# Design review: a nanobody against archaeal ribonuclease P protein component 1

The target was archaeal ribonuclease P protein component 1, part of the enzyme that trims precursor tRNAs. The binder was a 113-residue nanobody, numbered here sequentially along its chain.

Target sequence: MITPHNILRHELIGLKVEIVSSPNKSLVGIKGRVVDETRNMLFIETEKKVVKIPKALAVFLFHLDNCKVKVDGRLLIGRPEERLKKKIKPLYPY

Starting nanobody: QVQLQESGGGLVQPGGSLRLSCAASGTISDYYFMGWYRQAPGKERELVASILTGLVEMYAESVEGRFTISRDNVKNTLYLQMNSLKPEDTAMYYCRDEINGSWGQGTQVTVSS

The predicted pose of the binder on its target:
């Protein structure tokens, strides 16, 4: 089960996704299904084509069975195996 | 042990807005993992939104786009901004420390014309 805690470490391939915020406004509203990822990029299959999105340039909304999870793509940098080893810490630890 | 106190509930017309607050005293979890839940009479308590502060927000499908969870780490206060309220949102709303399992006492939200 994907949770706020584990989505940062989870394999993203197969998830439905939408870009809800970006400094590049032309990216906002892109939606589809993740078909591949690299350390820095997310590949999203839209209705017409596969688009290559820099993870760091977008806030993603992942659509799960009963919920939606909003995550800043900078937190998704790294391949799944790298993210499995990361320690997750609050931005404001004290 | 964290003590949690909700406030901001009330009676509002459909389409209206409310902002709920949850003040925390004491030590909160290191990950700042907090949530808002709600319970209508005769129903099970359900997750509305949760936040791993500064990292991830999760929303129930029924409230996504209308509700926004946020946290002020300096004040130890959790918020739920509720917009475009519907009669179906009527419930007792609770905040929860997701690491420790502590609950607040709840604040009533009633949406009716």
């Amino acid at each position: 089960m994907i949770t706020p805690h584990n989505i940062l470490r989870h394999e993203l391939i197969g998830l439905k996704v939408e870009i809800v915020s970006s400094p590049n406004k032309s990216l906002v509203g892109i939606k589809g299904r993740v078909v591949d990822e690299t350390r820095n990029m997310l590949f999203i299959e839209t209705e017409k084509k596969v688009v290559k999105i820099p993870k760091a340039l977008a806030v993603f909304l992942f659509h799960l069975d009963n919920c939606k999870v909003k995550v800043d793509g900078r937190l998704l940098i790294g391949r799944p195996e790298e993210r499995l080893k990361k320690k997750i810490k609050p931005l404001y630890p004290y | 042990q964290v003590q949690l106190q909700e406030s901001g509930g009330g009676l509002v017309q459909p389409g209206g807005s409310l902002r709920l607050s949850c003040a925390a005293s004491g030590t909160i979890s290191d990950y700042y993992f907090m949530g808002w839940y709600r319970q209508a009479p005769g129903k099970e308590r359900e997750l509305v939104a949760s936040i791993l502060t500064g990292l991830v927000e999760m929303y129930a499908e029924s409230v996504e786009g209308r509700f926004t969870i946020s946290r002020d780490n300096v004040k130890n206060t959790l918020y739920l901004q509720m917009n475009s309220l519907k009669p179906e949102d009527t419930a007792m709303y609770y905040c929860r420390d997701e690491i420790n399992g502590s609950w607040g006492q709840g604040t009533q939200v009633t949406v009716s014309s």

The site centred on the target's C67–V71 strand, flanked by loop residues P4 and L8 and helix residue L75. The nanobody's CDR2 ran along the strand, while its framework residues E61 and E64 formed salt bridges with target K68.

All structures and binding outcomes here were computed, not measured. Each candidate was built from and compared with the parent, the best design up to that point.

## E57D

The E57D mutant looked like a large step backward in predicted binding. CDR2 residue E57 had rested against target K70 and shared a backbone hydrogen bond with it, but the candidate could not be placed reliably. Aspartate keeps the charge and is one methylene shorter, so reach may have mattered. The parent stayed.

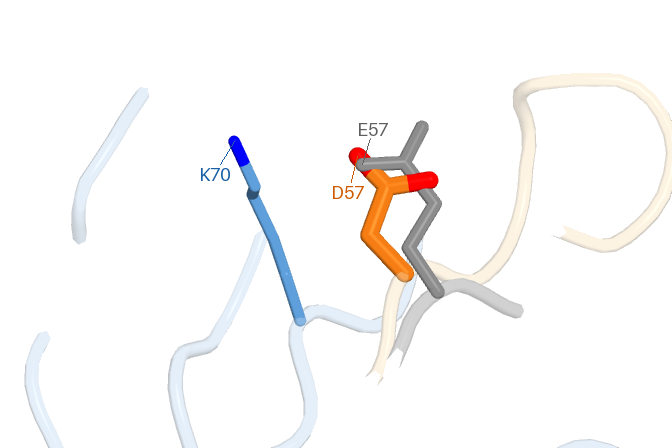
E57D beside target K70, with the old side chain gray, the new one orange and target residues blue. Each close-up shows one of several predicted models, with close polar atoms joined by dashes; only those that persist from model to model count as bonds in the text.

## Y31L and V56I

With Y31L and V56I in place, the target was predicted to be engaged about as well as by the parent. In CDR1, the replacement at 31 lost a faint contact with target P90. In CDR2, I56 kept valine's contacts with target P4, L8 and V71 and also reached L75. Binder L52 and L55 gained contacts with target P4 and D72, respectively. The extra packing brought no net predicted benefit, and neither replacement was kept.

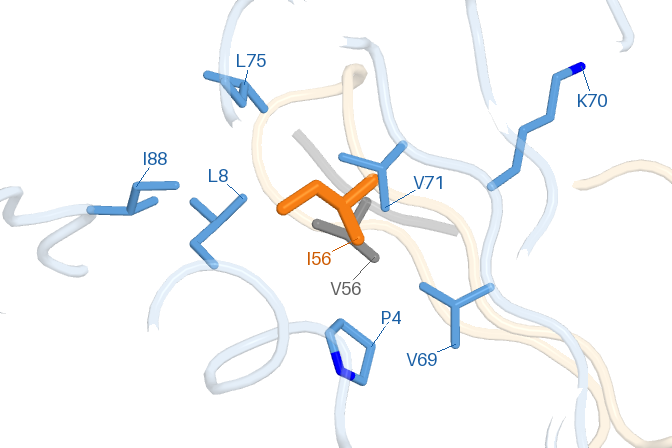
V56I among target P4, L8, V71 and L75.

## Y32W and E57D

Combining Y32W with E57D gave a binder predicted to be far looser than the parent. CDR1 residue Y32 had made no consistent target contact, whereas E57 had lain against target K70. No dependable pose emerged. E57D had done the same alone, so this discarded candidate said little about tryptophan.

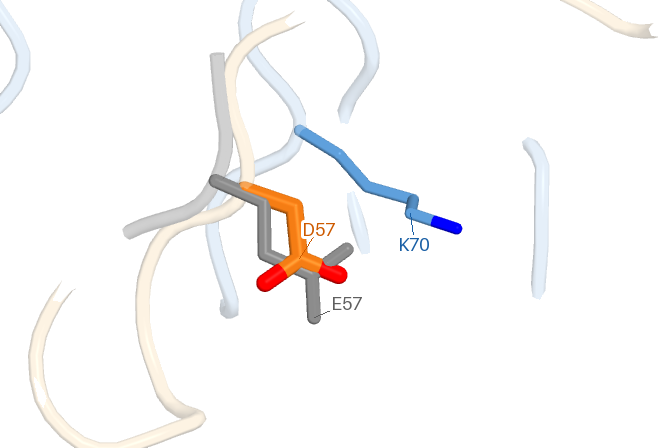
E57D next to target K70.

## L55G and N100R

What L55G and N100R produced was tighter predicted binding. CDR2 residue 55 traded leucine's contact with target L75 for a backbone hydrogen bond to target D72, perhaps because glycine allows a closer approach or a different turn. In CDR3, R100 brushed target Y94, where asparagine had made no lasting contact. Binder M58 lost touch with target T3. Neither replacement could be credited alone, and both entered the new parent.

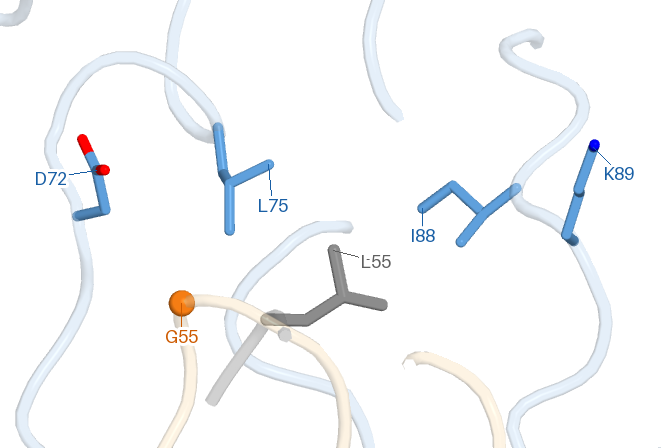
L55G near target D72 and L75.

## Y32E

When Y32E was introduced, predicted binding declined. Neither tyrosine nor glutamate at this CDR1 position touched the target consistently, so the contacts did not explain the loss. The parent kept Y32.

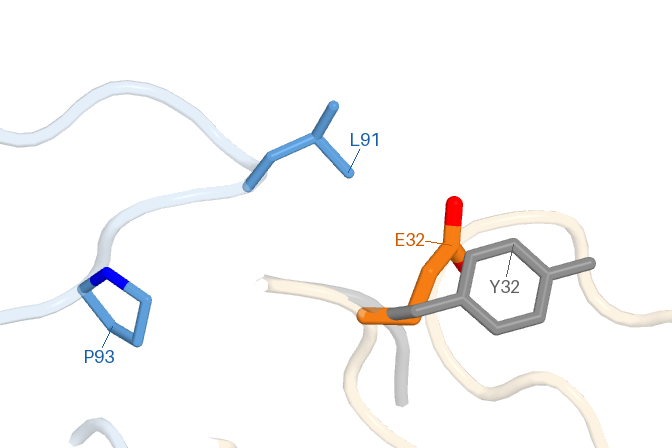
Y32E with target L91 and P93.

## L52T and G55E

L52T and G55E made for a much worse binder in the model, with no trustworthy pose. In the parent's CDR2, L52 had nestled against target P4 and H5, and G55 had bonded to the backbone of target D72. Threonine offers less nonpolar surface, and glutamate could have been repelled by the aspartate. Either might have been responsible, and both were dropped.

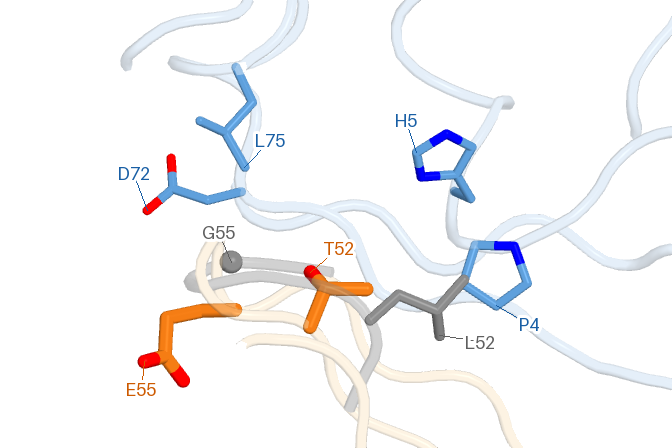
L52T and G55E with target P4, H5, D72 and L75.

## M58E

The M58E mutant looked like a major setback for predicted binding. CDR2 residue M58 had lain against target P4 and C67, and the candidate's placement was uncertain. A carboxylate is costly to strip of water, so it probably suited this nonpolar patch poorly. Methionine stayed.

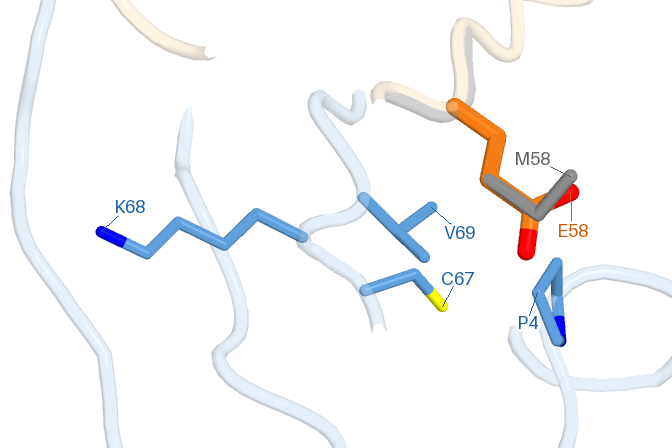
M58E laid onto the parent's pose, near target P4, C67 and V69.

## T53S and R100L

With T53S and R100L in place, modelled binding was weaker than the parent's. CDR2 residue S53 met target L91, whereas threonine had lacked a regular partner, and L100 lost arginine's light touch on target Y94. The pose also shifted, making the loss hard to assign to either position. Neither replacement was retained.

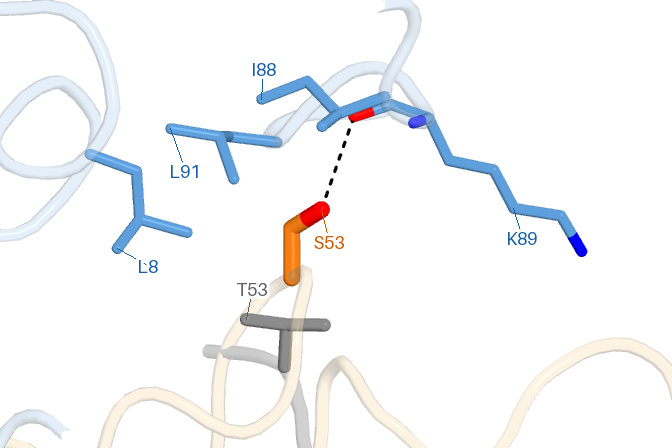
T53S with target L8, I88 and L91.

## G55Y

G55Y gave a binder predicted to be looser than the parent. Tyrosine lay against target L8 and L75, while binder V56 gained target I7 and binder M58 regained target T3. However, the backbone hydrogen bond to target D72 disappeared, as it had been absent with leucine. That bond, or glycine's flexibility, seemed worth more than the added packing, and G55 remained.

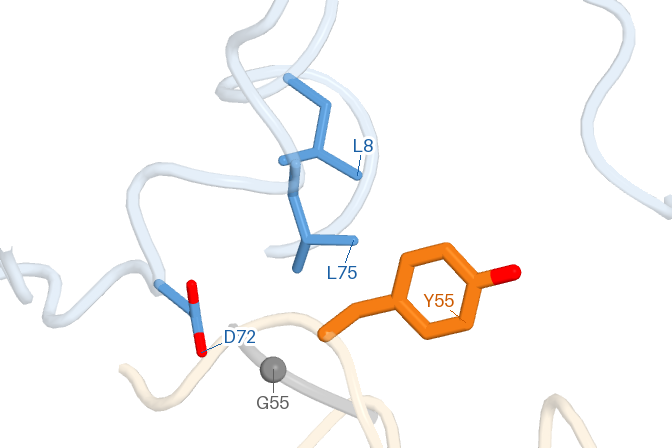
G55Y among target L8, D72 and L75.

## Y31W and R100Y

Y31W and R100Y together produced weaker predicted binding. In this parent, Y31 had leaned on target K89 and L91, and R100 had grazed target Y94. Neither new aromatic side chain found a stable partner. Those lost contacts plausibly explained the decline, and the pair was set aside.

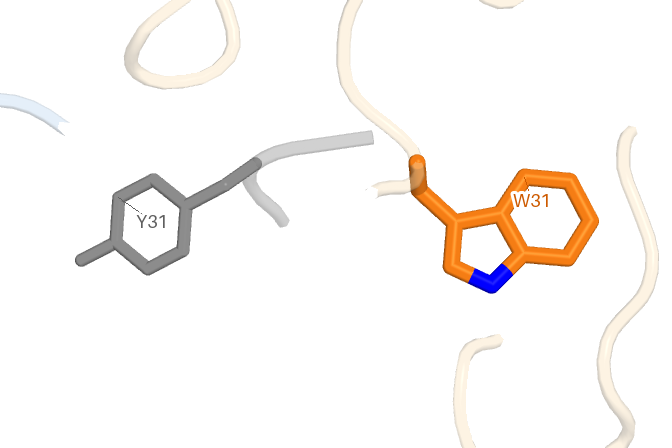
Y31W with the old binder laid onto the new pose and no target residue close enough to draw.

## L52S

When L52S was introduced, predicted binding fell sharply and no reliable pose remained. Small, polar serine presumably could not cover target P4 and H5 as leucine had. The result suggested that shrinking binder position 52 might also have been enough to undo the earlier L52T candidate. Leucine was kept.

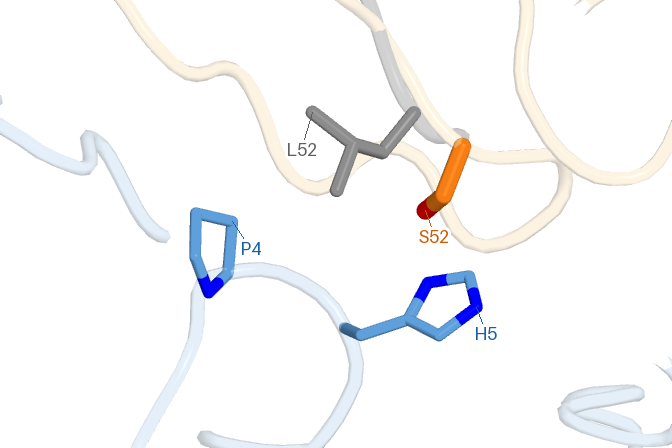
L52S beside target P4 and H5.

## F33R and E57T

Against the target, F33R and E57T made for a far poorer predicted binder, which could not be positioned with confidence. CDR1 residue F33 had contacted target H5, and E57 had bonded to the backbone of target K70. The pair exchanged an aromatic ring for a positive charge and again shortened position 57. Their effects could not be separated, and neither was adopted.

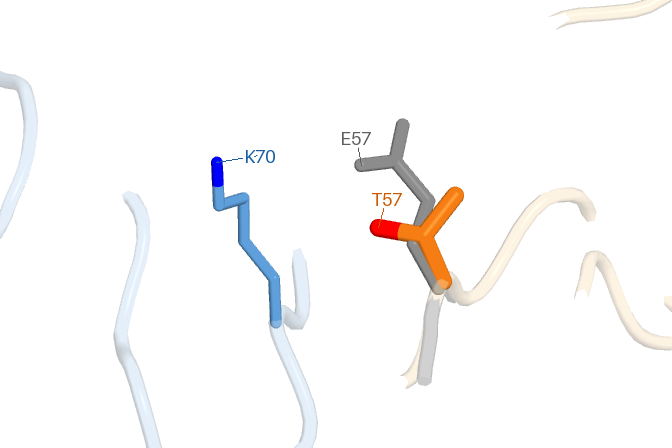
E57T beside target K70.

## Y59R

The Y59R mutant looked much worse in the predictions and had no dependable pose. CDR2 residue Y59 had formed a backbone hydrogen bond with target K68, which arginine could in principle also make. Positive charge near target K68 and K70 may have been unfavorable, or the ring may have supported the binder's own strand. Tyrosine stayed.

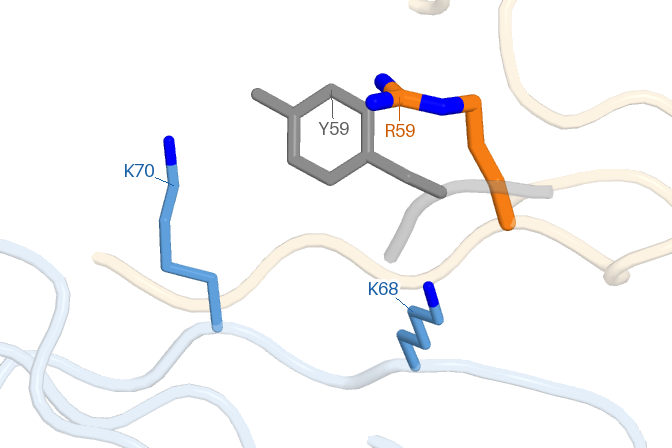
Y59R near target K68 and K70.

## T53F and Y59G

With T53F and Y59G in place, predicted engagement was far below the parent's, and the pose was unresolved. Binder T53 had made no persistent contact, while Y59 had paired with the backbone of target K68. Glycine could have loosened that strand, consistent with a need for the ring, though phenylalanine might also have crowded the interface. Both were discarded.

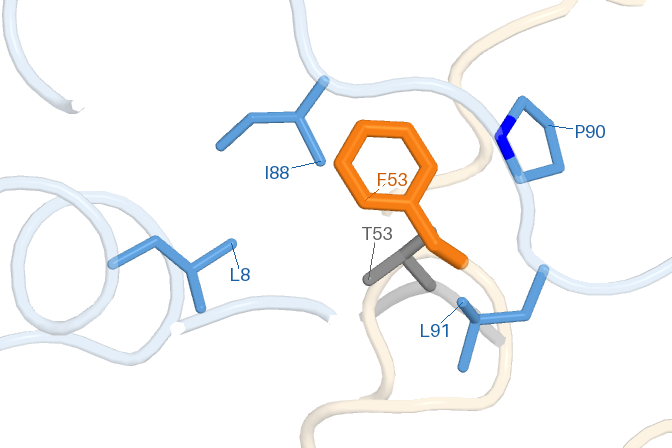
T53F with target L8, I88, P90 and L91.

## F33I and G54L

F33I and G54L gave a binder predicted to be tighter than the parent. Binder position 33 exchanged target H5 for L91 and Y92. In CDR2, G54 had only skimmed target L75, but leucine settled against both L8 and L75. Binder I99, in CDR3, also gained target L91. Fuller coverage of these nonpolar surfaces was a plausible cause, although neither replacement was tested alone. Both were carried forward.

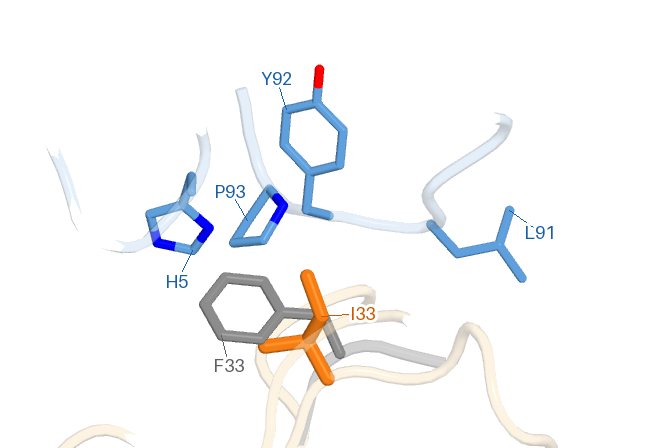
F33I with target H5, L91 and Y92.

## T53I

What T53I produced was stronger predicted binding. Threonine had lightly touched target L91, and isoleucine touched target L8 just as lightly. Binder Y31 moved from target K89 to P90, and binder I99 lost target L91. These contacts did not clearly explain the gain, though swapping a hydroxyl for hydrocarbon while keeping the branched shape may have suited the nonpolar surroundings. This candidate became the parent.

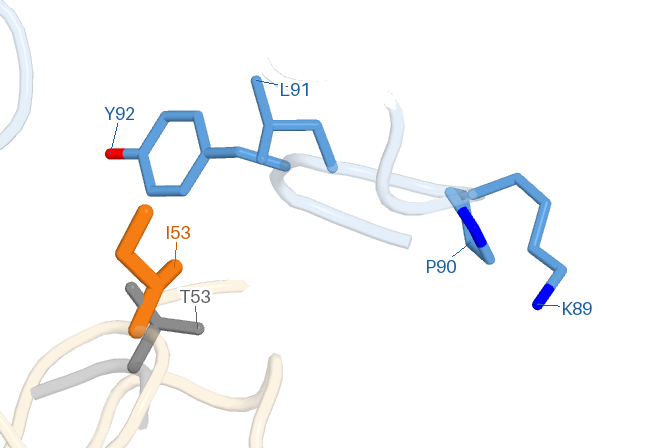
T53I with target K89, P90, L91 and Y92.

## Y31F and E57S

When Y31F and E57S were introduced, predicted binding dropped steeply. Binder F31 kept target L91 but lost P90. Binder S57 preserved the backbone hydrogen bond to target K70 but no longer rested against that residue. This fitted a need for glutamate's long side chain, although Y31F could have contributed. The parent stood.

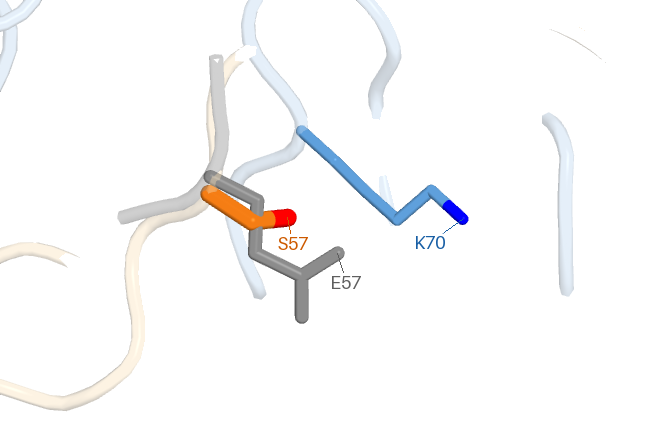
E57S beside target K70.

## The final design

The best design carried F33I, T53I, G54L, L55G and N100R. It was predicted to bind far better than the starting nanobody, with a confidently modelled interface.

Final nanobody: QVQLQESGGGLVQPGGSLRLSCAASGTISDYYIMGWYRQAPGKERELVASILILGVEMYAESVEGRFTISRDNVKNTLYLQMNSLKPEDTAMYYCRDEIRGSWGQGTQVTVSS

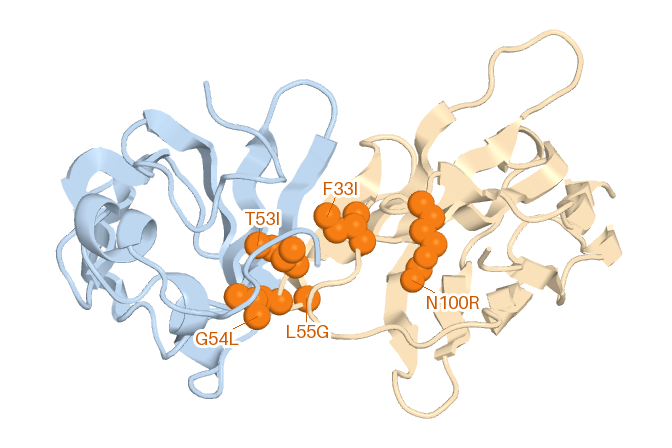
The final complex, with the target pale blue, the binder pale orange and side chains that differ from the start as orange spheres.

## What this target wanted

The predictions favored a CDR2 strand paired with the target's, through backbone hydrogen bonds from binder E57 to target K70 and binder Y59 to target K68. Side chains mattered even there, since every candidate that replaced this glutamate or tyrosine fared far worse. Binder E61 and E64 lay against target K68, with E64 supplying a salt bridge.

Around the strand, the predictions favored nonpolar side chains. Binder L52 covered target P4 and H5, M58 covered P4 and C67, V56 met L8, and L54 spanned L8, L75 and I88. Binder Y31 extended the interface to target P90 and L91. Isoleucine was preferred at binder position 53 and glycine at 55, although neither was a main contact in the final model. I33 and R100 were supported only as members of pairs.

The changes to avoid, according to the predictions, were a shorter side chain at binder position 57, a small polar one at 52, glutamate at 32 or 58, arginine at 59 and bulk at 55.